Nanobody variants against a RusA family endodeoxyribonuclease

The target is a RusA family crossover junction endodeoxyribonuclease from Bacillales: MHKLFIPIVPMGAVRTTQKQKFVDERAKRYFTYKQHIALLAKQHIKMPSANPILADITFYMPIPNSWSQKKKERYNGAIHKSKPDIDNLIKGLFDSLNKIAWKDDNQVYEVHSKKIYSFNPGIGVEIWESEEEY

The starting nanobody, numbered sequentially along its chain: QVQLVESGGGMVQPGGSLRLSCAASGFTFREYGMSWVRRAPGKGPEWVSYINGKLGLKDYADSVKGRFTISRDNAKNTLYLQMNSLKPEDTALYYCARGNPGWPQYDYDIWGQGTQVTVSS

Predicted structure:
């Protein structure tokens, strides 16, 4: 089992060509985002797993700076119901961990995920390998 | 007022069993992964076991696999460690610890005071 916290504002996947990632600012940020996650994960994961994977994910979304301090405190840990979409966040994380945490995304058989506000934006992910069986 | 209080330690002969408890208060227990960590005399802390908050998935140090069982009761805000087939090398002060979402894997922000386990003939 690996337990990771990646201190990065969660970003949804951006679908683009290789050339577009050098000229589109959103595509450039997504490419840099994936590289940053990959670098941090490699510091702790020595080799990709070949086993079935359960991923337990929490996206810690930034609390808007424009909110009152009382509202910020009330919403810390509360359900986040705005963009980005959680499926796009999962895709962005999986794109970043592919060939690092596992050999192929198809190894992931179960995903649990939530998206909440936090004073400490980032991605909490637990990677559980199923015991070798088949 | 976040608090963890361990209990259930004691003296036992090799091959015996003990069940440790950790009462949690002042936070939403079910939202946190929890660990047992032990410190033998003259040694640094050694991670023993971890249980996930949401899913109850469990992991163990190799030295205790098959002998120890971590569990939790989220309705009672209580963490447990069932220790079977105890050995003299299991002698330590046992702590429960609340998992921090930070890195590395054993980064814990709240600890109990510990409960002593002594395994001796």
């Amino acid at each position: 089992m690996h337990k990771l916290f990646i201190p990065i504002v969660p970003m949804g996947a951006v679908r683009t060509t290789q050339k577009q990632k050098f000229v589109d600012e959103r595509a450039k940020r997504y490419f840099t985002y994936k590289q940053h996650i990959a670098l941090l994960a490699k510091q702790h994961i020595k080799m990709p797993s070949a086993n079935p994977i359960l991923a337990d994910i929490t996206f810690y979304m930034p609390i808007p700076n424009s909110w009152s301090q009382k509202k910020k405190e009330r919403y810390n840990g509360a359900i986040h119901k705005s963009k980005p979409d959680i499926d796009n966040l999962i895709k962005g994380l999986f794109d970043s961990l592919n060939k690092i945490a596992w050999k192929d995304d198809n190894q992931v058989y179960e995903v649990h995920s939530k998206k909440i506000y936090s004073f400490n934006p980032g991605i909490g992910v637990e990677i559980w390998e199923s015991e070798e069986e088949y | 007022q976040v608090q963890l209080v361990e209990s259930g330690g004691g003296m036992v002969q090799p091959g015996g069993s003990l069940r440790l408890s950790c009462a949690a208060s002042g936070f939403t227990f079910r939202e946190y992964g929890m660990s047992w960590v032990r410190r033998a005399p003259g040694k640094g802390p050694e991670w023993v076991s971890y249980i996930n908050g949401k899913l109850g998935l469990k992991d163990y140090a190799d030295s205790v696999k098959g002998r120890f069982t971590i569990s939790r009761d989220n309705a009672k805000n209580t963490l447990y460690l069932q220790m079977n087939s105890l050995k003299p090398e299991d002698t330590a002060l046992y702590y429960c610890a609340r998992g921090n979402p930070g890195w590395p894997q054993y980064d814990y922000d709240i600890w109990g005071q510990g409960t002593q386990v002594t395994v001796s003939s």

All structures and effects on binding described here are computed by a model rather than measured.

1. What does D59I in CDR2 do to the starting design, the first template? The variant scores far below it. Binder D59 rests against target M1 and W128, whereas with isoleucine the model cannot place the nanobody reliably. Hydrophobic neighbours apparently do not guarantee that a branched hydrophobic residue will fit.

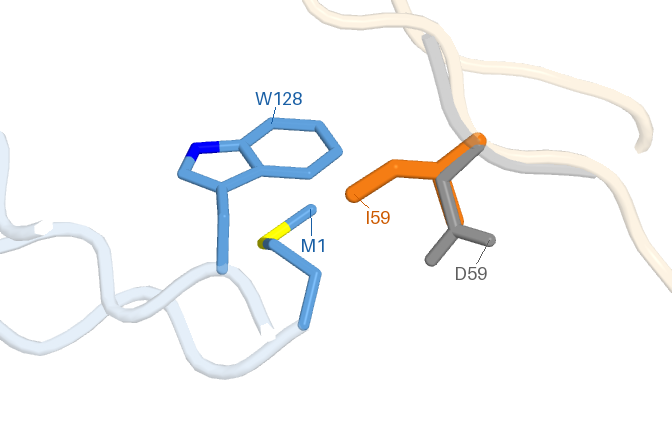
D59I laid onto the earlier design's pose, with the old side chain gray, the new one orange, and target M1 and W128 blue. Here and below, any dashes link polar atoms that lie close in one sampled model; the text counts only contacts that most of the models share.

2. How does K54P in CDR2 fare? It comes out about level, so the template stays. The lysine only grazes target K114, and the proline only grazes target D56, which suggests there is little here to lose or gain.

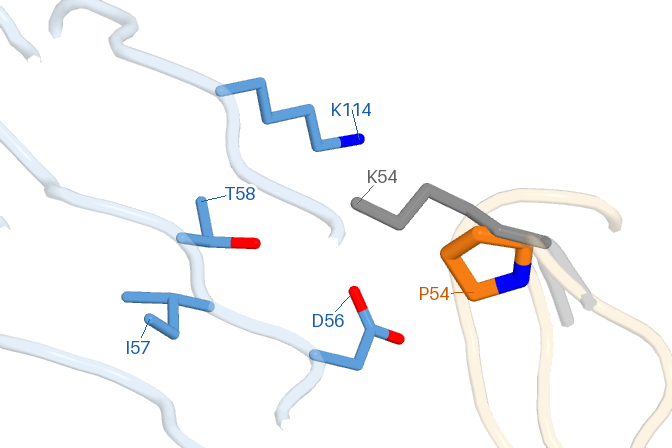
K54P with target D56, I57, T58 and K114.

3. What follows from W103Y in CDR3? Predicted binding hardly changes, and the edit is not kept. The tryptophan brushes target K3 and F5, while the tyrosine settles against target F5 and N120. That closer contact brings no evident benefit.

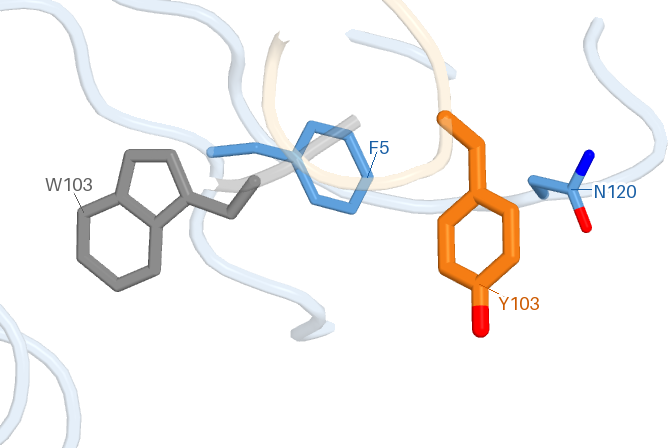
W103Y with target F5 and N120, the old binder laid onto the new pose.

4. Does L55Q in CDR2 make a difference? It underperforms badly in silico. The leucine lies against target D56 and H112, both in strands, and the glutamine variant has no dependable pose. A flexible polar side chain may cover this surface less well than a compact nonpolar one.

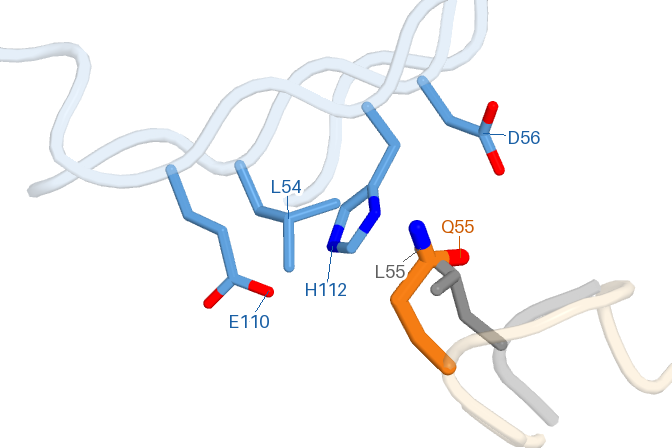
L55Q with target L54, D56, E110 and H112.

5. What about L57I, also in CDR2? This edit is predicted to weaken binding sharply. Binder L57 meets a hydrophobic patch formed by target L54 and W128, but with isoleucine the arrangement of the complex becomes uncertain. The two residues are isomers, so the position of the branch probably matters.

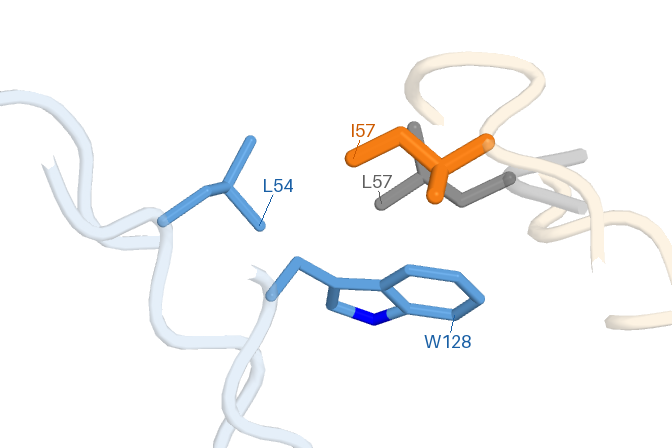
L57I with target L54 and W128.

6. Where does W103I in CDR3 land? It roughly ties with the template, which is retained. Isoleucine, like tryptophan, makes only glancing contact with target K3 and F5. Together with round 3, this suggests that the large indole ring contributes little.

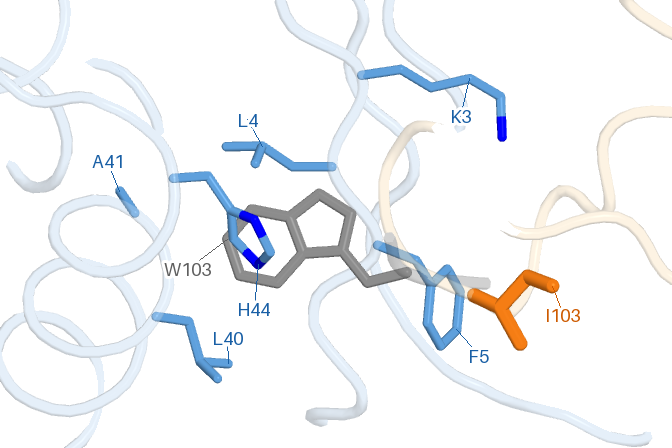
W103I with target K3, L4, F5, L40, A41 and H44.

7. How does the design respond to Y50N in CDR2? It falls far behind in the prediction. The tyrosine sits against target M1, K3, E126 and W128 and hydrogen-bonds to E126. Asparagine yields no trustworthy pose, plausibly because it is too short to span those residues.

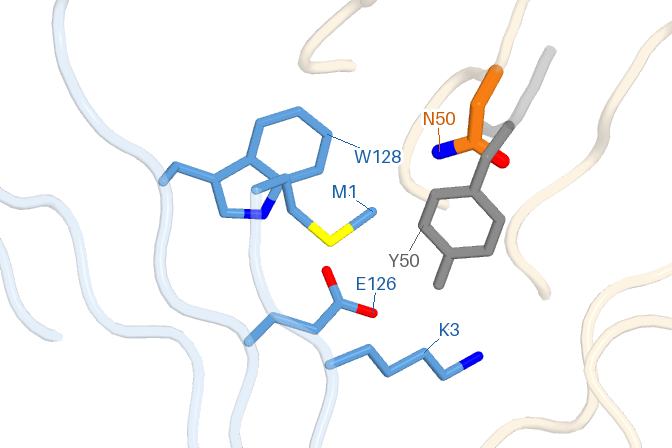
Y50N with target M1, K3, E126 and W128.

8. And Y50L at the same position? It too scores far below the template, again without a well-defined complex. Leucine offers nonpolar bulk, but has neither the flat ring that meets target W128 nor the hydroxyl for target E126. Both rounds point to a need for tyrosine's combination of reach, packing and hydrogen bonding.

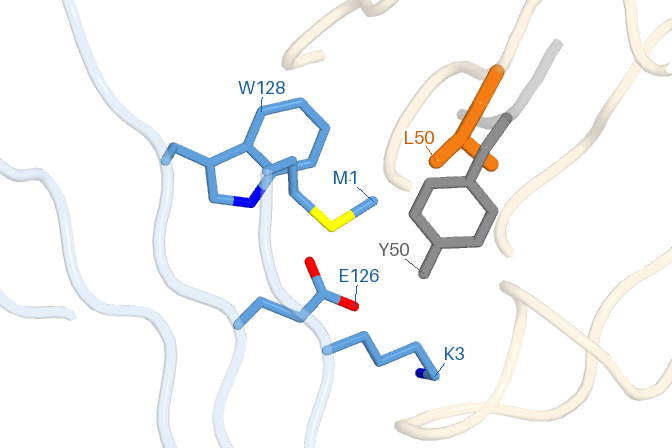
Y50L with target M1, K3, E126 and W128.

9. What does G102F in CDR3 do? It outperforms the template in silico and takes its place. Glycine scarcely reaches target F5, whereas phenylalanine nestles against target F5, Y60 and N120, probably filling an unused aromatic site. Nearby, binder W103 gains a backbone hydrogen bond to target K3, and binder P104 comes to rest on target H44.

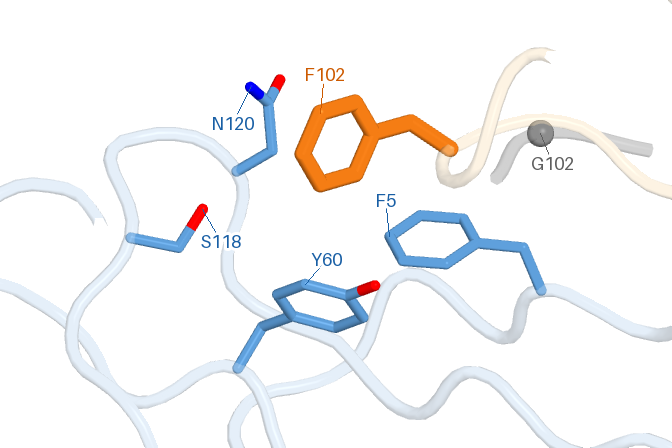
G102F with target F5, Y60, S118 and N120.

10. How does G99D in CDR3 compare? It is predicted to strengthen binding and is carried forward. The glycine has no lasting contact with the target, while the aspartate lies against target K3 and forms a salt bridge with it. Pairing with that positive charge is the likely source of the gain.

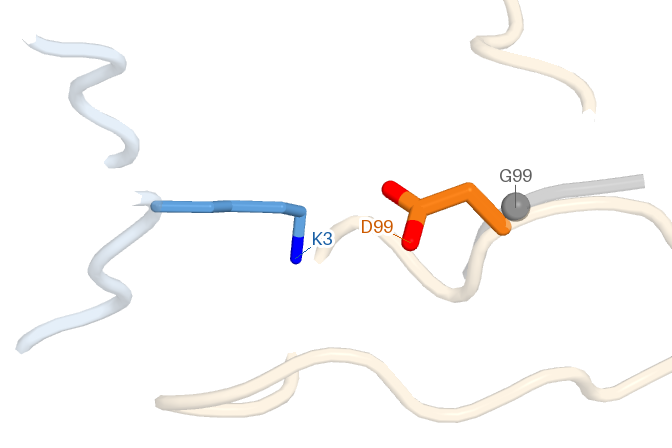
G99D with target K3.

11. What happens with N52D in CDR2? The variant comes out far behind in the prediction. Binder N52 hydrogen-bonds to target D56 and E126, and with aspartate no convincing pose emerges. The shape is nearly unchanged, but a hydrogen-bond donor becomes a negative charge, which both acidic partners would be expected to repel.

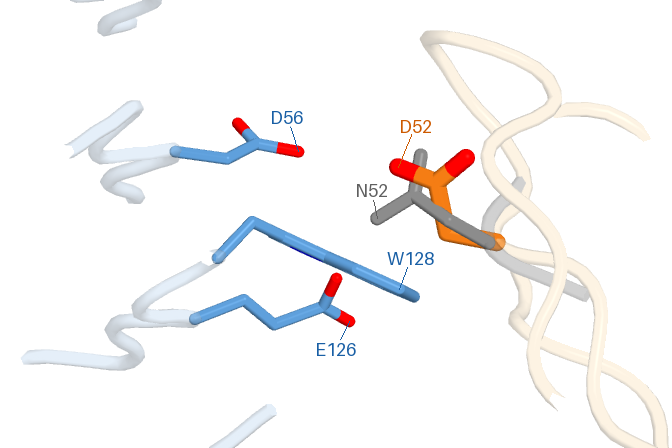
N52D with target D56, E126 and W128.

12. How do L55Y in CDR2 and Q105N in CDR3 fare together? The pair scores far below the template. Tyrosine keeps the leucine's contacts with target D56 and H112. Binder Q105, which leans on target H44 in this template, gives way to an asparagine with a hydrogen bond to H44 and backbone hydrogen bonding to target K3. Meanwhile, binder K54 loses the salt bridge to target D56 and the packing against target K114 that it has by now acquired, and its charge sits close to that of K114. This repulsion may contribute, but neither edit can be singled out.

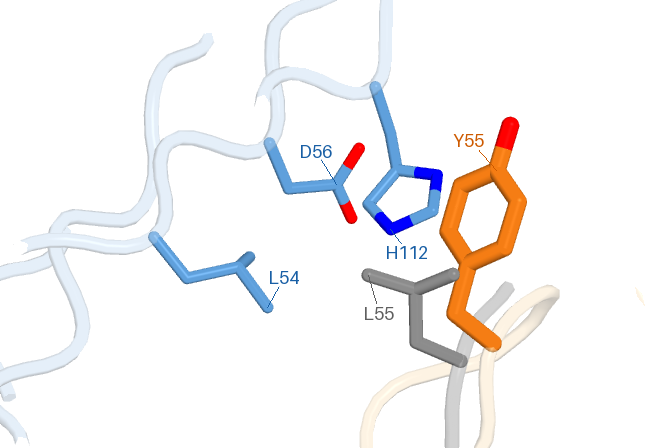
L55Y with target L54, D56 and H112.

13. Does P104L in CDR3 change the prediction? Hardly at all, so the template stands. Leucine keeps the proline's contact with target H44 and adds target L4, while binder Q105 gains packing and a hydrogen bond at target M1. The contacts do not explain why these additions bring no advantage.

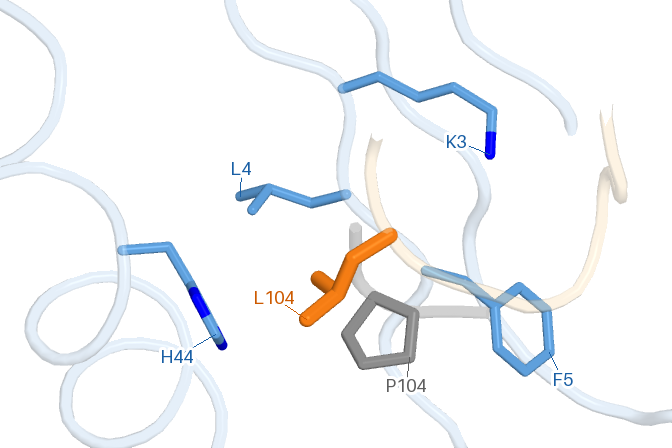
P104L with target K3, L4, F5 and H44.

14. What comes of N100M in CDR3? It is predicted to weaken binding greatly. Binder N100 makes a backbone hydrogen bond to target K3, whereas methionine holds no steady contact. Binder W103 also loses its bond to K3, and binder P104 and K54 no longer rest on target H44 and K114, respectively. The asparagine may therefore help hold the loop in shape.

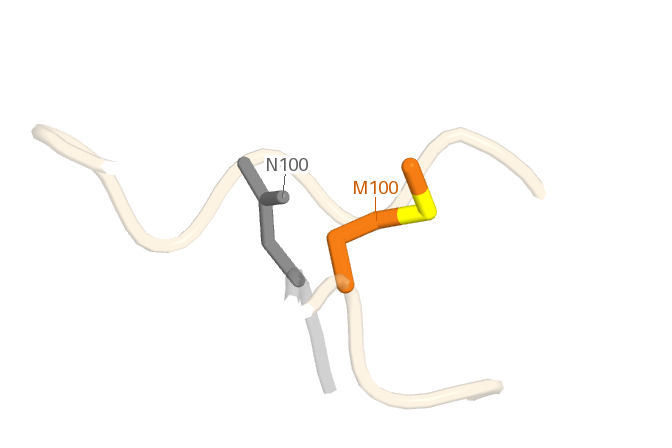
N100M, with no target residue close enough to be drawn.

15. How does F102L in CDR3 turn out? It underperforms in silico by a wide margin. Leucine touches the same target residues as phenylalanine, namely F5, Y60 and N120, so the contacts alone do not account for the drop. A broad, flat ring may suit these aromatic neighbours better than a smaller aliphatic group.

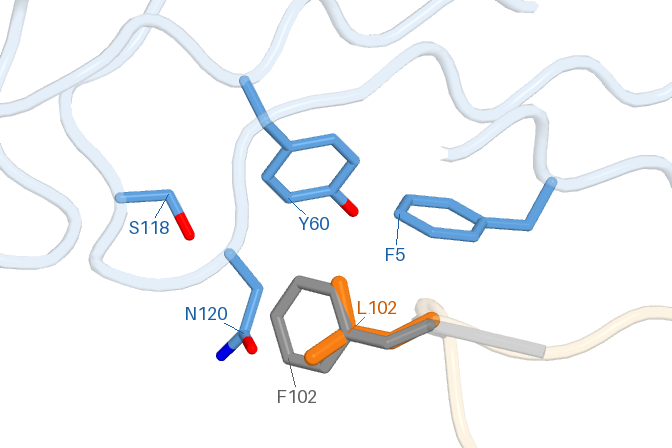
F102L with target F5, Y60, S118 and N120.

16. What is the effect of P104Y in CDR3? The variant scores above the template and replaces it. Proline contacts only H44, on a target helix, but tyrosine also reaches target strand residues L4 and F5 and hydrogen-bonds to the F5 backbone. Binder Q105 gains packing on target M1 and a hydrogen bond to its backbone, while binder K54 stops packing against target K114. Leucine in round 13 brings the L4 and M1 contacts without benefit, so engaging F5 is the likelier explanation.

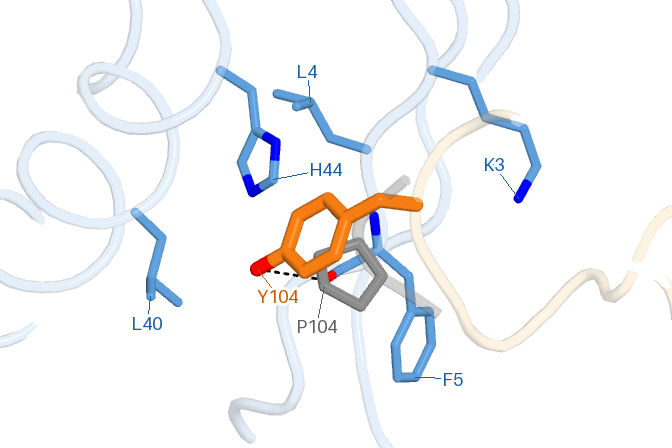
P104Y with target K3, L4, F5, L40 and H44.

17. What do K54Q in CDR2 and W103G in CDR3 do jointly? They come out ahead in the prediction, and both enter the template. Glutamine gives up the lysine's salt bridge to target D56 and only skims target D56 and K114. Glycine preserves the tryptophan's backbone hydrogen bond to target K3. The contacts do not explain the gain. Less positive charge near K114 or a less crowded loop might help, but neither edit is tested alone.

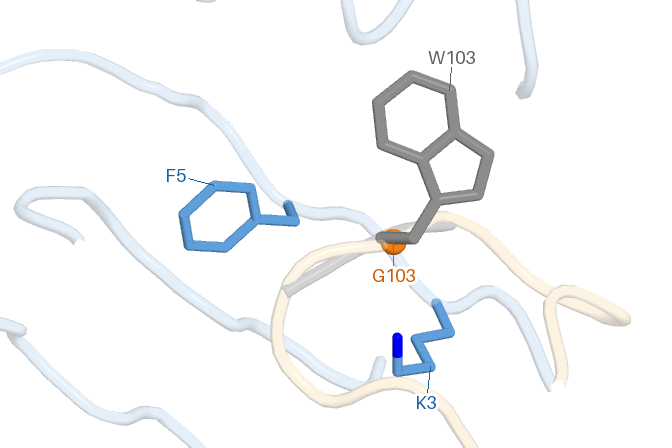
W103G with target K3 and F5.

18. Where does G103D in CDR3 leave the design? It scores below the template, so glycine stays. The backbone hydrogen bond to target K3 is present in both, leaving no lost contact to blame. Aspartate may restrict the loop or add an unhelpful charge.

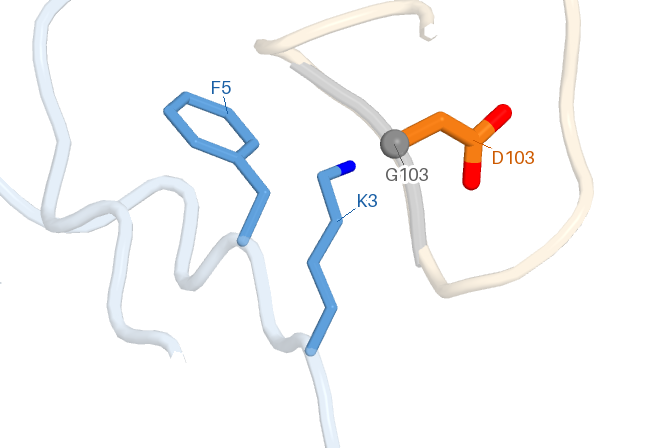
G103D with target K3 and F5.

The best design overall comes from round 17. It carries K54Q, G99D, G102F, W103G and P104Y, has a confidently modelled interface, and far outperforms the start in silico: QVQLVESGGGMVQPGGSLRLSCAASGFTFREYGMSWVRRAPGKGPEWVSYINGQLGLKDYADSVKGRFTISRDNAKNTLYLQMNSLKPEDTALYYCARDNPFGYQYDYDIWGQGTQVTVSS

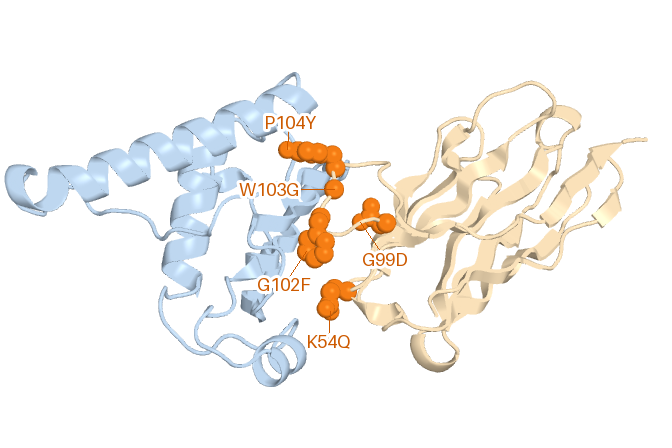
The whole final complex, with the target pale blue, the binder pale orange, and side chains that differ from the start as orange spheres.

What does this target want from a binder? In CDR2, the predictions favor tyrosine at 50 to cover target M1 and W128 and bond to E126, and neutral asparagine at 52 to bond to target D56 and E126. They also favor leucine at 55 against target D56 and H112, leucine at 57 against target L54 and W128, and aspartate at 59 beside W128.

In CDR3, they favor an acidic side chain at 99 for target K3, with backbone hydrogen bonds to that lysine from binder N100, G103 and Q105. Aromatic rings do best around target F5: phenylalanine at 102 towards Y60 and N120, and tyrosine at 104 towards L4 and H44. Binder position 103 needs no large side chain, and 54 needs no salt bridge.

The predictions argue against shrinking binder Y50 or F102, placing aspartate at 52 or 103, and putting glutamine at 55, isoleucine at 57 or 59, or methionine at 100. Even swaps that look conservative can carry a large predicted cost on this surface.